Side-chain preferences of a minibinder against the dehydrogenase YdfG

The surface that this binder covers on YdfG, an NADP-dependent 3-hydroxy acid dehydrogenase from Gammaproteobacteria, is formed by loops and helices that mix aromatic and aliphatic side chains with polar groups. The 72-residue minibinder meets it mainly through its fourth helix. All structures and binding effects described here come from computational prediction rather than measurement.

Target sequence: MNILITGATSGIGEQLAIKYAQQGNTVIACGRNLEKLAELEKHTNIKACQFDATDLKDIKQATLGFTAFDKVILNAGNCEYVDDARNFDSALFERVISVNLLAMGYCLEALLPKISTGGQLVLVSSSVTYLPLPRSEAYGASKAGVSYLAKSLAIDLNDVDVTLVHPGFVKTPLTDKNDFPMPMAVTATEAADYMIKGINKRRKEVHFPYRFTLILKALRILPLPLWLRLAKGLAR

Starting binder sequence: QRPLLTLFAGSPENAKKIEELMEAFEADPEAFVAGDDDDDEDGEEERRAAEFQLYQMVFFARLFSFLDRLLA

Here is the predicted structure of the unmutated complex.
């Protein structure tokens, strides 16, 4: 299969690219970092495709040579947080929205026409969309937009399956250096395994780990005023 | 006992460790993420993402601790 992956130079995207390539697929690994893309191209069946996902012209130019995809996985994202909401940083907000949401729209314009009939579109959101959290004004808004976009596309697309992904916490090298336990976090390798399983089954929603994401789904049943009262007491 | 915090943490041992570290994290959050010597943009971006995850983990630890007290 021909598979394109954005955000492929680190984390979940990198593991997806490597694992799909090892399964005999042709992988187009997309990102901004030329050095990391060159490392990925050492793998059999991985081809690098460098572009800035916030620049529609760059995406179109970089992807001109591709004519058909069996899967397109839009995974690129930015995890900046709001530290002081009373002194709101609109530049931070704009950056997060641009990378996490507007870039999805640009990639869709350039790449959705290149998905074969019976192909698949995968949009990576976050479990943060299940329940509003402190410091998540920009990140949460952006990912809520991604989730809504994916659901609307699933309604409107008849010839392309849409898979929406809501990951929980993913371990990083920095969290591994600290003694702080991350018991609900999964490794990037584990996250990729969850995603590949669900994507290959053409599931409408992939979320993991179930222990964490199901708790969030249960808490979502609370009326908004009750959740807000509880969350305000805990945020400080 | 802390049944909800234990469920969140995955084990009673992890739940106890989380409680001990929450006090330290709240006193100096930057100390927990201060693994510097990053001199590129990817390193700073990774640090900010790790800080975000730690704040979220602390929030959920507080949530389950509060629910344990409420239900006791």
């Amino acid at each position: 299969m021909n598979i394109l992956i954005t955000g492929a130079t680190s984390g979940i995207g990198e593991q997806l690219a490597i694992k799909y390539a090892q399964q005999g697929n042709t992988v187009i690994a997309c990102g901004r970092n030329l050095e990391k893309l060159a490392e990925l191209e050492k793998h059999t069946n991985i081809k690098a495709c460098q572009f800035d996902a916030t620049d529609l012209k760059d995406i179109k130019q970089a992807t001109l040579g591709f004519t058909a995809f069996d899967k397109v996985i839009l995974n690129a994202g930015n995890c900046e947080y709001v530290d002081d909401a009373r002194n709101f940083d609109s530049a931070l907000f704009e950056r997060v929205i641009s990378v996490n949401l507007l870039a999805m729209g640009y990639c869709l314009e350039a790449l959705l026409p290149k998905i074969s009939t019976g192909g698949q579109l995968v949009l990576v959101s976050s479990s943060v969309t299940y329940l509003p959290l402190p410091r998540s004004e920009a990140y949460g808004a952006s990912k809520a937009g991604v989730s809504y976009l994916a659901k609307s596309l699933a309604i409107d697309l008849n010839d392309v399956d849409v898979t929406l992904v809501h990951p929980g916490f993913v371990k990083t090298p920095l969290t591994d250096k600290n003694d702080f336990p991350m018991p609900m976090a999964v490794t990037a390798t584990e996250a990729a395994d969850y995603m590949i399983k669900g994507i290959n089954k053409r599931r409408k929603e992939v979320h993991f780990p179930y222990r964490f994401t199901l708790i969030l789904k249960a808490l979502r049943i609370l009326p908004l005023p009750l959740w807000l009262r509880l969350a305000k007491g805990l945020a400080r | 006992q802390r049944p909800l915090l234990t469920l969140f943490a995955g084990s009673p041992e992890n739940a106890k460790k989380i409680e001990e570290l929450m006090e330290a994290f709240e006193a100096d959050p930057e100390a927990f993420v201060a693994g510097d010597d990053d001199d590129d943009e990817d390193g700073e971006e990774e640090r900010r993402a790790a800080e975000f995850q730690l704040y979220q983990m602390v929030f959920f630890a507080r949530l389950f601790s509060f629910l344990d007290r409420l239900l006791a």

Each design is compared with the baseline, the best design so far, and its edits are carried forward only if it outperforms that baseline.

The first design, Gln53Met with Tyr55Glu, underperforms the starting binder in silico. On the fourth helix, methionine keeps the glutamine's contacts with target Phe169 and Met182 but loses its hydrogen bond to the Val170 backbone. Glutamate trades tyrosine's packing against target Tyr81 and Arg135 for a salt bridge to that arginine. Either loss could be responsible.

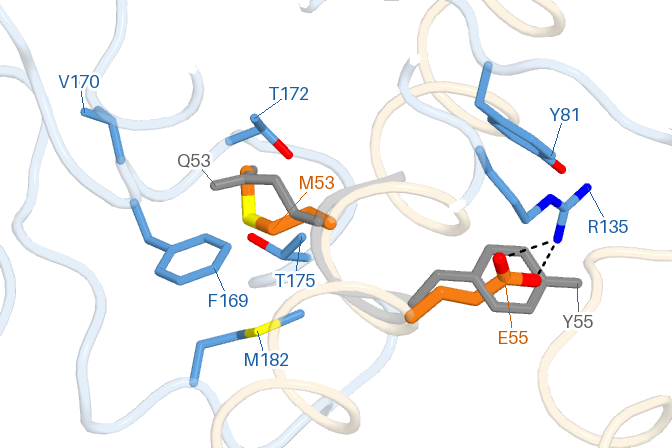
Gln53Met and Tyr55Glu, with old side chains gray, new ones orange, and target residues including Tyr81, Arg135 and Val170 blue. Each close-up shows one of several predicted models, with close polar atoms joined by dashes; the text goes by what most predictions agree on, which may be fewer bonds.

Lys17Asn with Arg62Gln performs on a par with the baseline. The lysine, on the second helix, only grazes target Asp179, so little is at stake there. Glutamine at 62 gives up a hydrogen bond to the backbone of target Leu234, suggesting that this bond is dispensable.

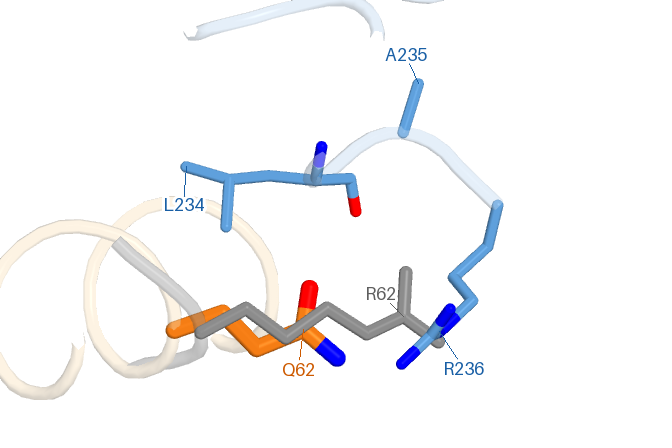
Arg62Gln beside target Leu234, Ala235 and Arg236.

Combining Gln53Val and Phe64Leu gives a design that underperforms in silico. Leucine preserves the contact with target Ile215, whereas valine cannot hydrogen-bond to the backbone of target Val170. Both replacements of binder Gln53 lose this bond, making it a plausible cause, although neither is tested alone.

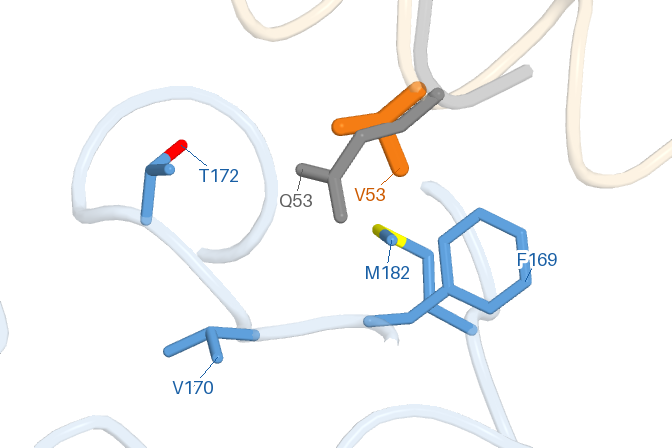
Gln53Val among target Phe169, Val170, Thr172 and Met182.

Lys17Glu and Gln56Ile leave performance essentially unchanged. Binder position 17 remains peripheral, while isoleucine keeps the contact with target Phe169 and also reaches Leu133. The added nonpolar contact brings no evident benefit.

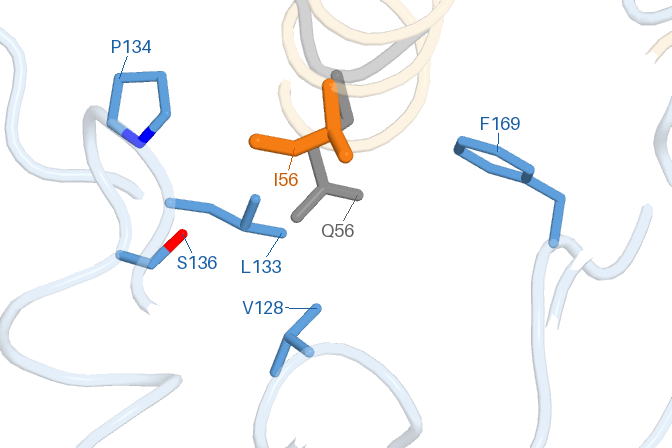
Gln56Ile near target Leu133, Ser136 and Phe169.

With Phe59Ile and Leu63Met, the binder underperforms the baseline in silico. The phenylalanine ring lies among target Leu133, Pro134, Trp227, Ala231 and Leu234, of which the smaller isoleucine reaches only Pro134 and Leu234. Methionine retains leucine's partners and adds target Leu219, so an underfilled pocket around position 59 seems the likelier explanation.

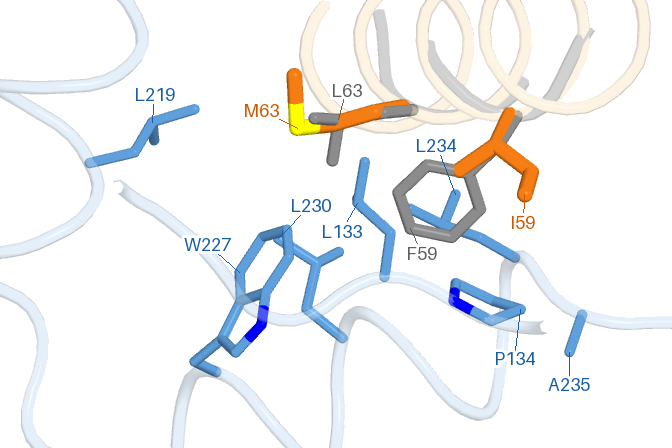
Phe59Ile and Leu63Met with target Leu133, Pro134, Trp227 and Leu234.

A design carrying Asn14Phe, Phe32Ala and Phe60Val roughly matches the baseline. Position 14 stays marginal, and alanine at 32, on the third helix, still bonds to target Asn178 through its own backbone. Valine loses target Leu133 and Leu216, but gains elsewhere, including a hydrogen bond from binder Gln56 to target Ser136, may compensate.

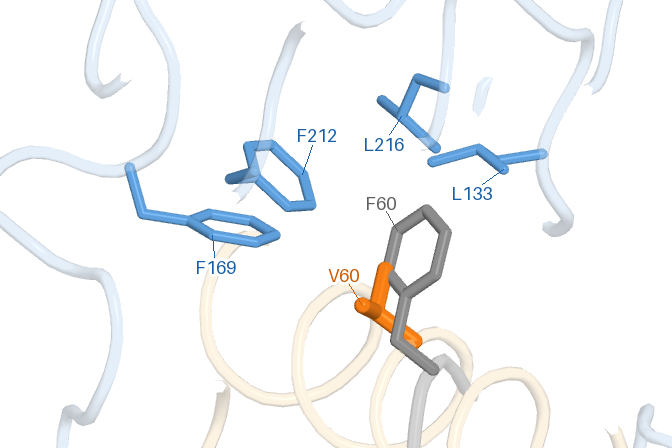
Phe60Val with target Leu133, Phe169, Phe212 and Leu216.

In silico, Phe32Thr with Arg62Trp underperforms. Tryptophan rests against target Leu234 and Arg236 without arginine's hydrogen bond, threonine loses the backbone bond to target Asn178, and binder Tyr55 leaves target Tyr81. Since the bond at 62 is lost harmlessly with glutamine, the other losses or tryptophan's bulk may matter more.

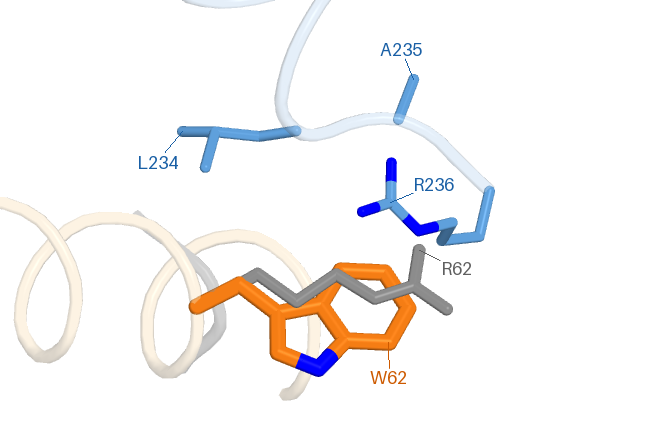
Arg62Trp alongside target Leu234, Ala235 and Arg236.

Glu51Lys, Gln56His and Met57Tyr together outperform the baseline in silico, and all three are carried forward. Lysine engages target Tyr81 much as glutamate does. Histidine, whose ring can both donate and accept hydrogen bonds, adds bonds to target Ser136 and the Pro134 backbone while contacting Leu133 and Phe169. Tyrosine keeps target Phe169 and Met182, exchanges Pro183 for Phe180 and Met184, and bonds to the Met184 backbone. Rings that combine packing with polar bonding probably suit these loops, though no edit is isolated.

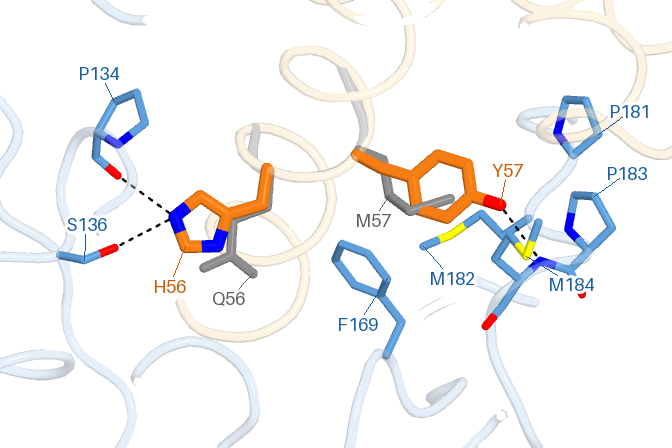
Met57Tyr and Gln56His amid target Pro134, Ser136, Phe169 and Met184.

Adding Leu7Phe and Lys51Ile yields a design that outperforms this baseline in silico and replaces it. On the first helix, leucine only brushes target Met184, whereas the larger phenylalanine lies against both Met184 and Ile215. Isoleucine stays on target Tyr81 without a hydrogen bond, which suggests that nonpolar contact suffices there. Either edit may supply the gain.

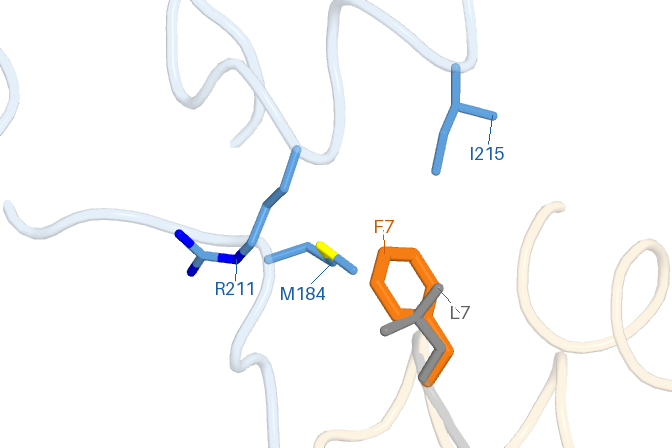
Leu7Phe near target Met184, Arg211 and Ile215.

Arg47Phe with His56Arg underperforms by a wide margin in silico. In the baseline, binder Arg47 lies against target Leu174 and the histidine bonds to target Pro134 and Ser136. The variant cannot be placed reliably, so its contacts are unknown. A long, positive side chain may fit poorly in the histidine's site near target Arg135.

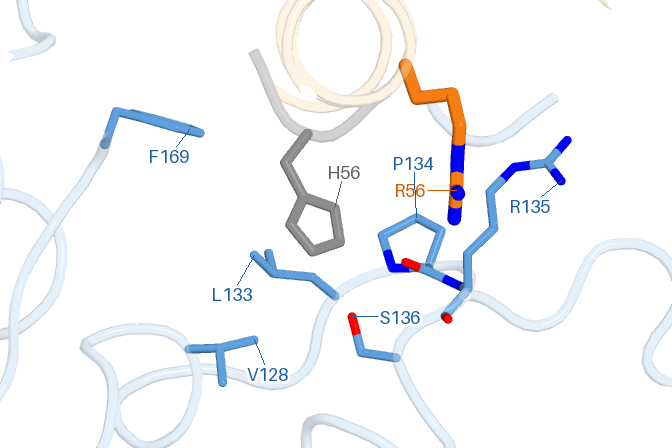
His56Arg laid onto the baseline's pose, with target Pro134, Arg135 and Ser136.

The combination of Phe32Tyr, Glu45Asp and Phe52Tyr underperforms in silico. Position 32 keeps its backbone bond to target Asn178, but the shorter aspartate loses the salt bridge to target Arg32. Tyrosine at 52 remains among target Cys79, Tyr81, Arg135 and Tyr139 while losing Ser136, and binder Ile18 and Tyr57 both leave target Phe180. The cost may be spread across these changes.

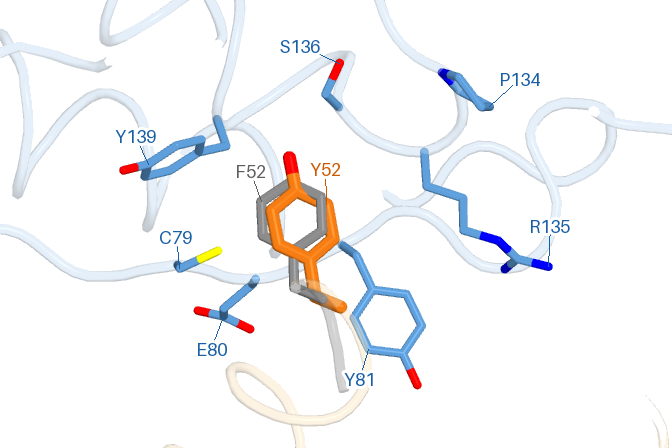
Phe52Tyr among target Cys79, Tyr81, Ser136 and Tyr139.

Given Phe59Met and Arg62Glu, the binder severely underperforms in silico. No dependable model of the complex emerges, so any explanation is tentative. Methionine removes the ring from the pocket by target Trp227, and glutamate reverses the charge and cannot donate arginine's hydrogen bond to target Leu234.

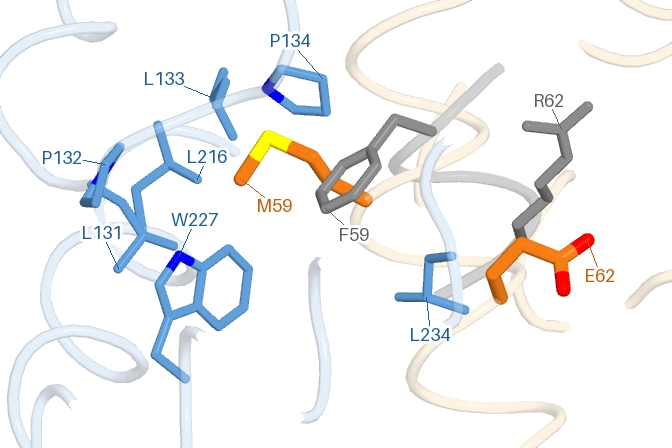
Phe59Met and Arg62Glu superimposed on the baseline's pose, with target Leu133, Trp227 and Leu234.

Tyr55Trp with Phe66Lys outperforms in silico and becomes the baseline. Tryptophan leaves target Tyr81 but keeps Arg135 and extends to Ala235 and Arg236 at the chain's end. Where phenylalanine contacts target Leu230 and Leu234, lysine lies along Leu230 and hydrogen-bonds to the backbones of Arg229 and Leu230. Its amine may suit free carbonyls near the end of that target helix, although the two edits' contributions are not separated.

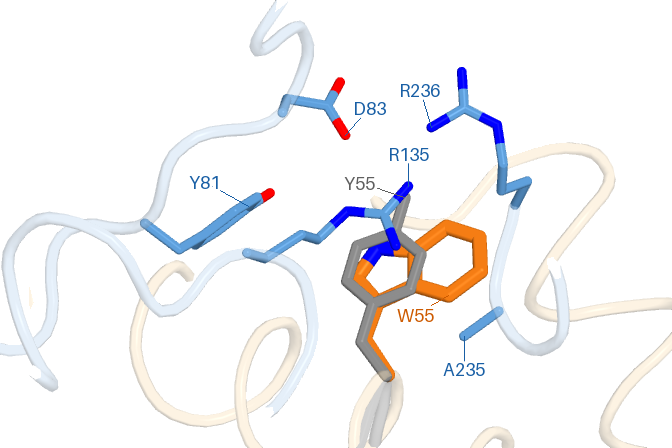
Tyr55Trp with target Tyr81, Arg135, Ala235 and Arg236.

Asp42His, Trp55Gln and Phe59Tyr perform about level with the baseline and are not retained. Histidine swaps a hydrogen bond to target Asn33 for contact with Pro173 and Leu174, and glutamine sits against target Tyr81 and Arg135. Tyrosine keeps most of phenylalanine's pocket, losing target Trp227 but bonding to the Ala231 backbone. Unless opposing effects cancel, position 55 does not require tryptophan and position 59 accepts another aromatic ring.

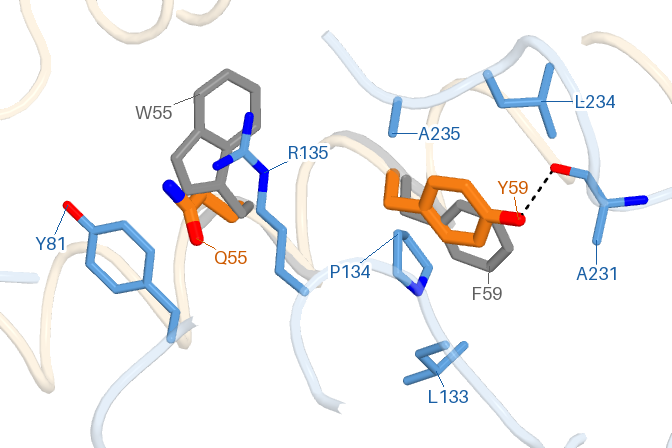
Phe59Tyr and Trp55Gln beside target Tyr81, Arg135, Ala231 and Leu234.

Phe7Leu with Phe8Tyr makes no appreciable difference in silico. Leucine loses target Ile215 and most of its contact with Met184, while tyrosine keeps target Met184 and adds Phe212. The neighbouring edits may offset each other, or the ring at 7 may contribute little.

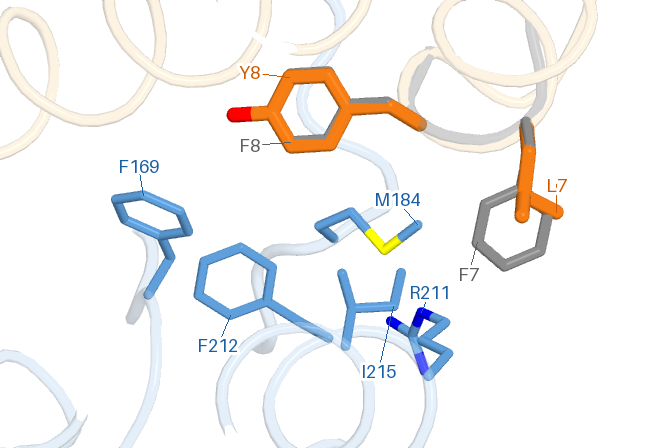
Phe8Tyr and Phe7Leu near target Met184, Phe212 and Ile215.

The best design overall carries Leu7Phe, Glu51Ile, Tyr55Trp, Gln56His, Met57Tyr and Phe66Lys. It far outperforms the starting binder in silico, and its interface is predicted with confidence.

Final binder sequence: QRPLLTFFAGSPENAKKIEELMEAFEADPEAFVAGDDDDDEDGEEERRAAIFQLWHYVFFARLFSKLDRLLA

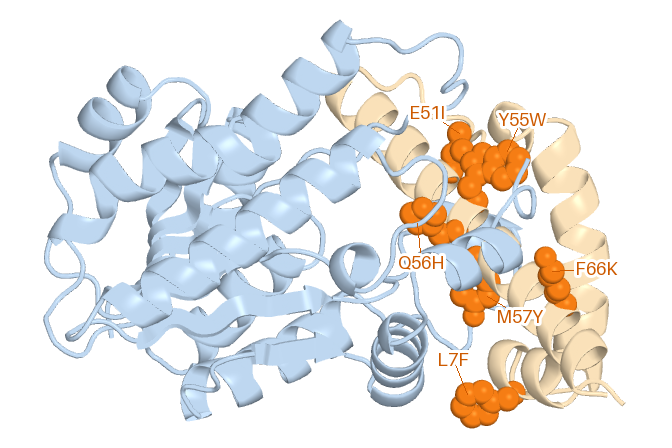
The final complex, with the target pale blue, the binder pale orange and side chains that differ from the start as orange spheres.

Against this surface, the predictions favor a fourth helix that pairs aromatic packing with hydrogen bonds to the target's backbone. Binder Phe52 sits by target Tyr81 and Tyr139, while an aromatic ring at 59 and leucine at 63 cover the hydrophobic patch around target Trp227 and Leu234. Between them, the preferred side chains both pack and hydrogen-bond: glutamine at 53, histidine at 56 and tyrosine at 57. Nonpolar residues at 7 and 51, tryptophan at 55 and lysine at 66 accompany better predicted binding, whereas positions 14, 17 and 60 appear more tolerant.

The predictions disfavor nonpolar replacements at 53 and nonaromatic ones at 59, along with designs bearing arginine at 56, glutamate or tryptophan at 62, or a shortened acid at 45 together with tyrosine at 52. Because every edit is tested alongside others, these preferences are firmest for the combinations described.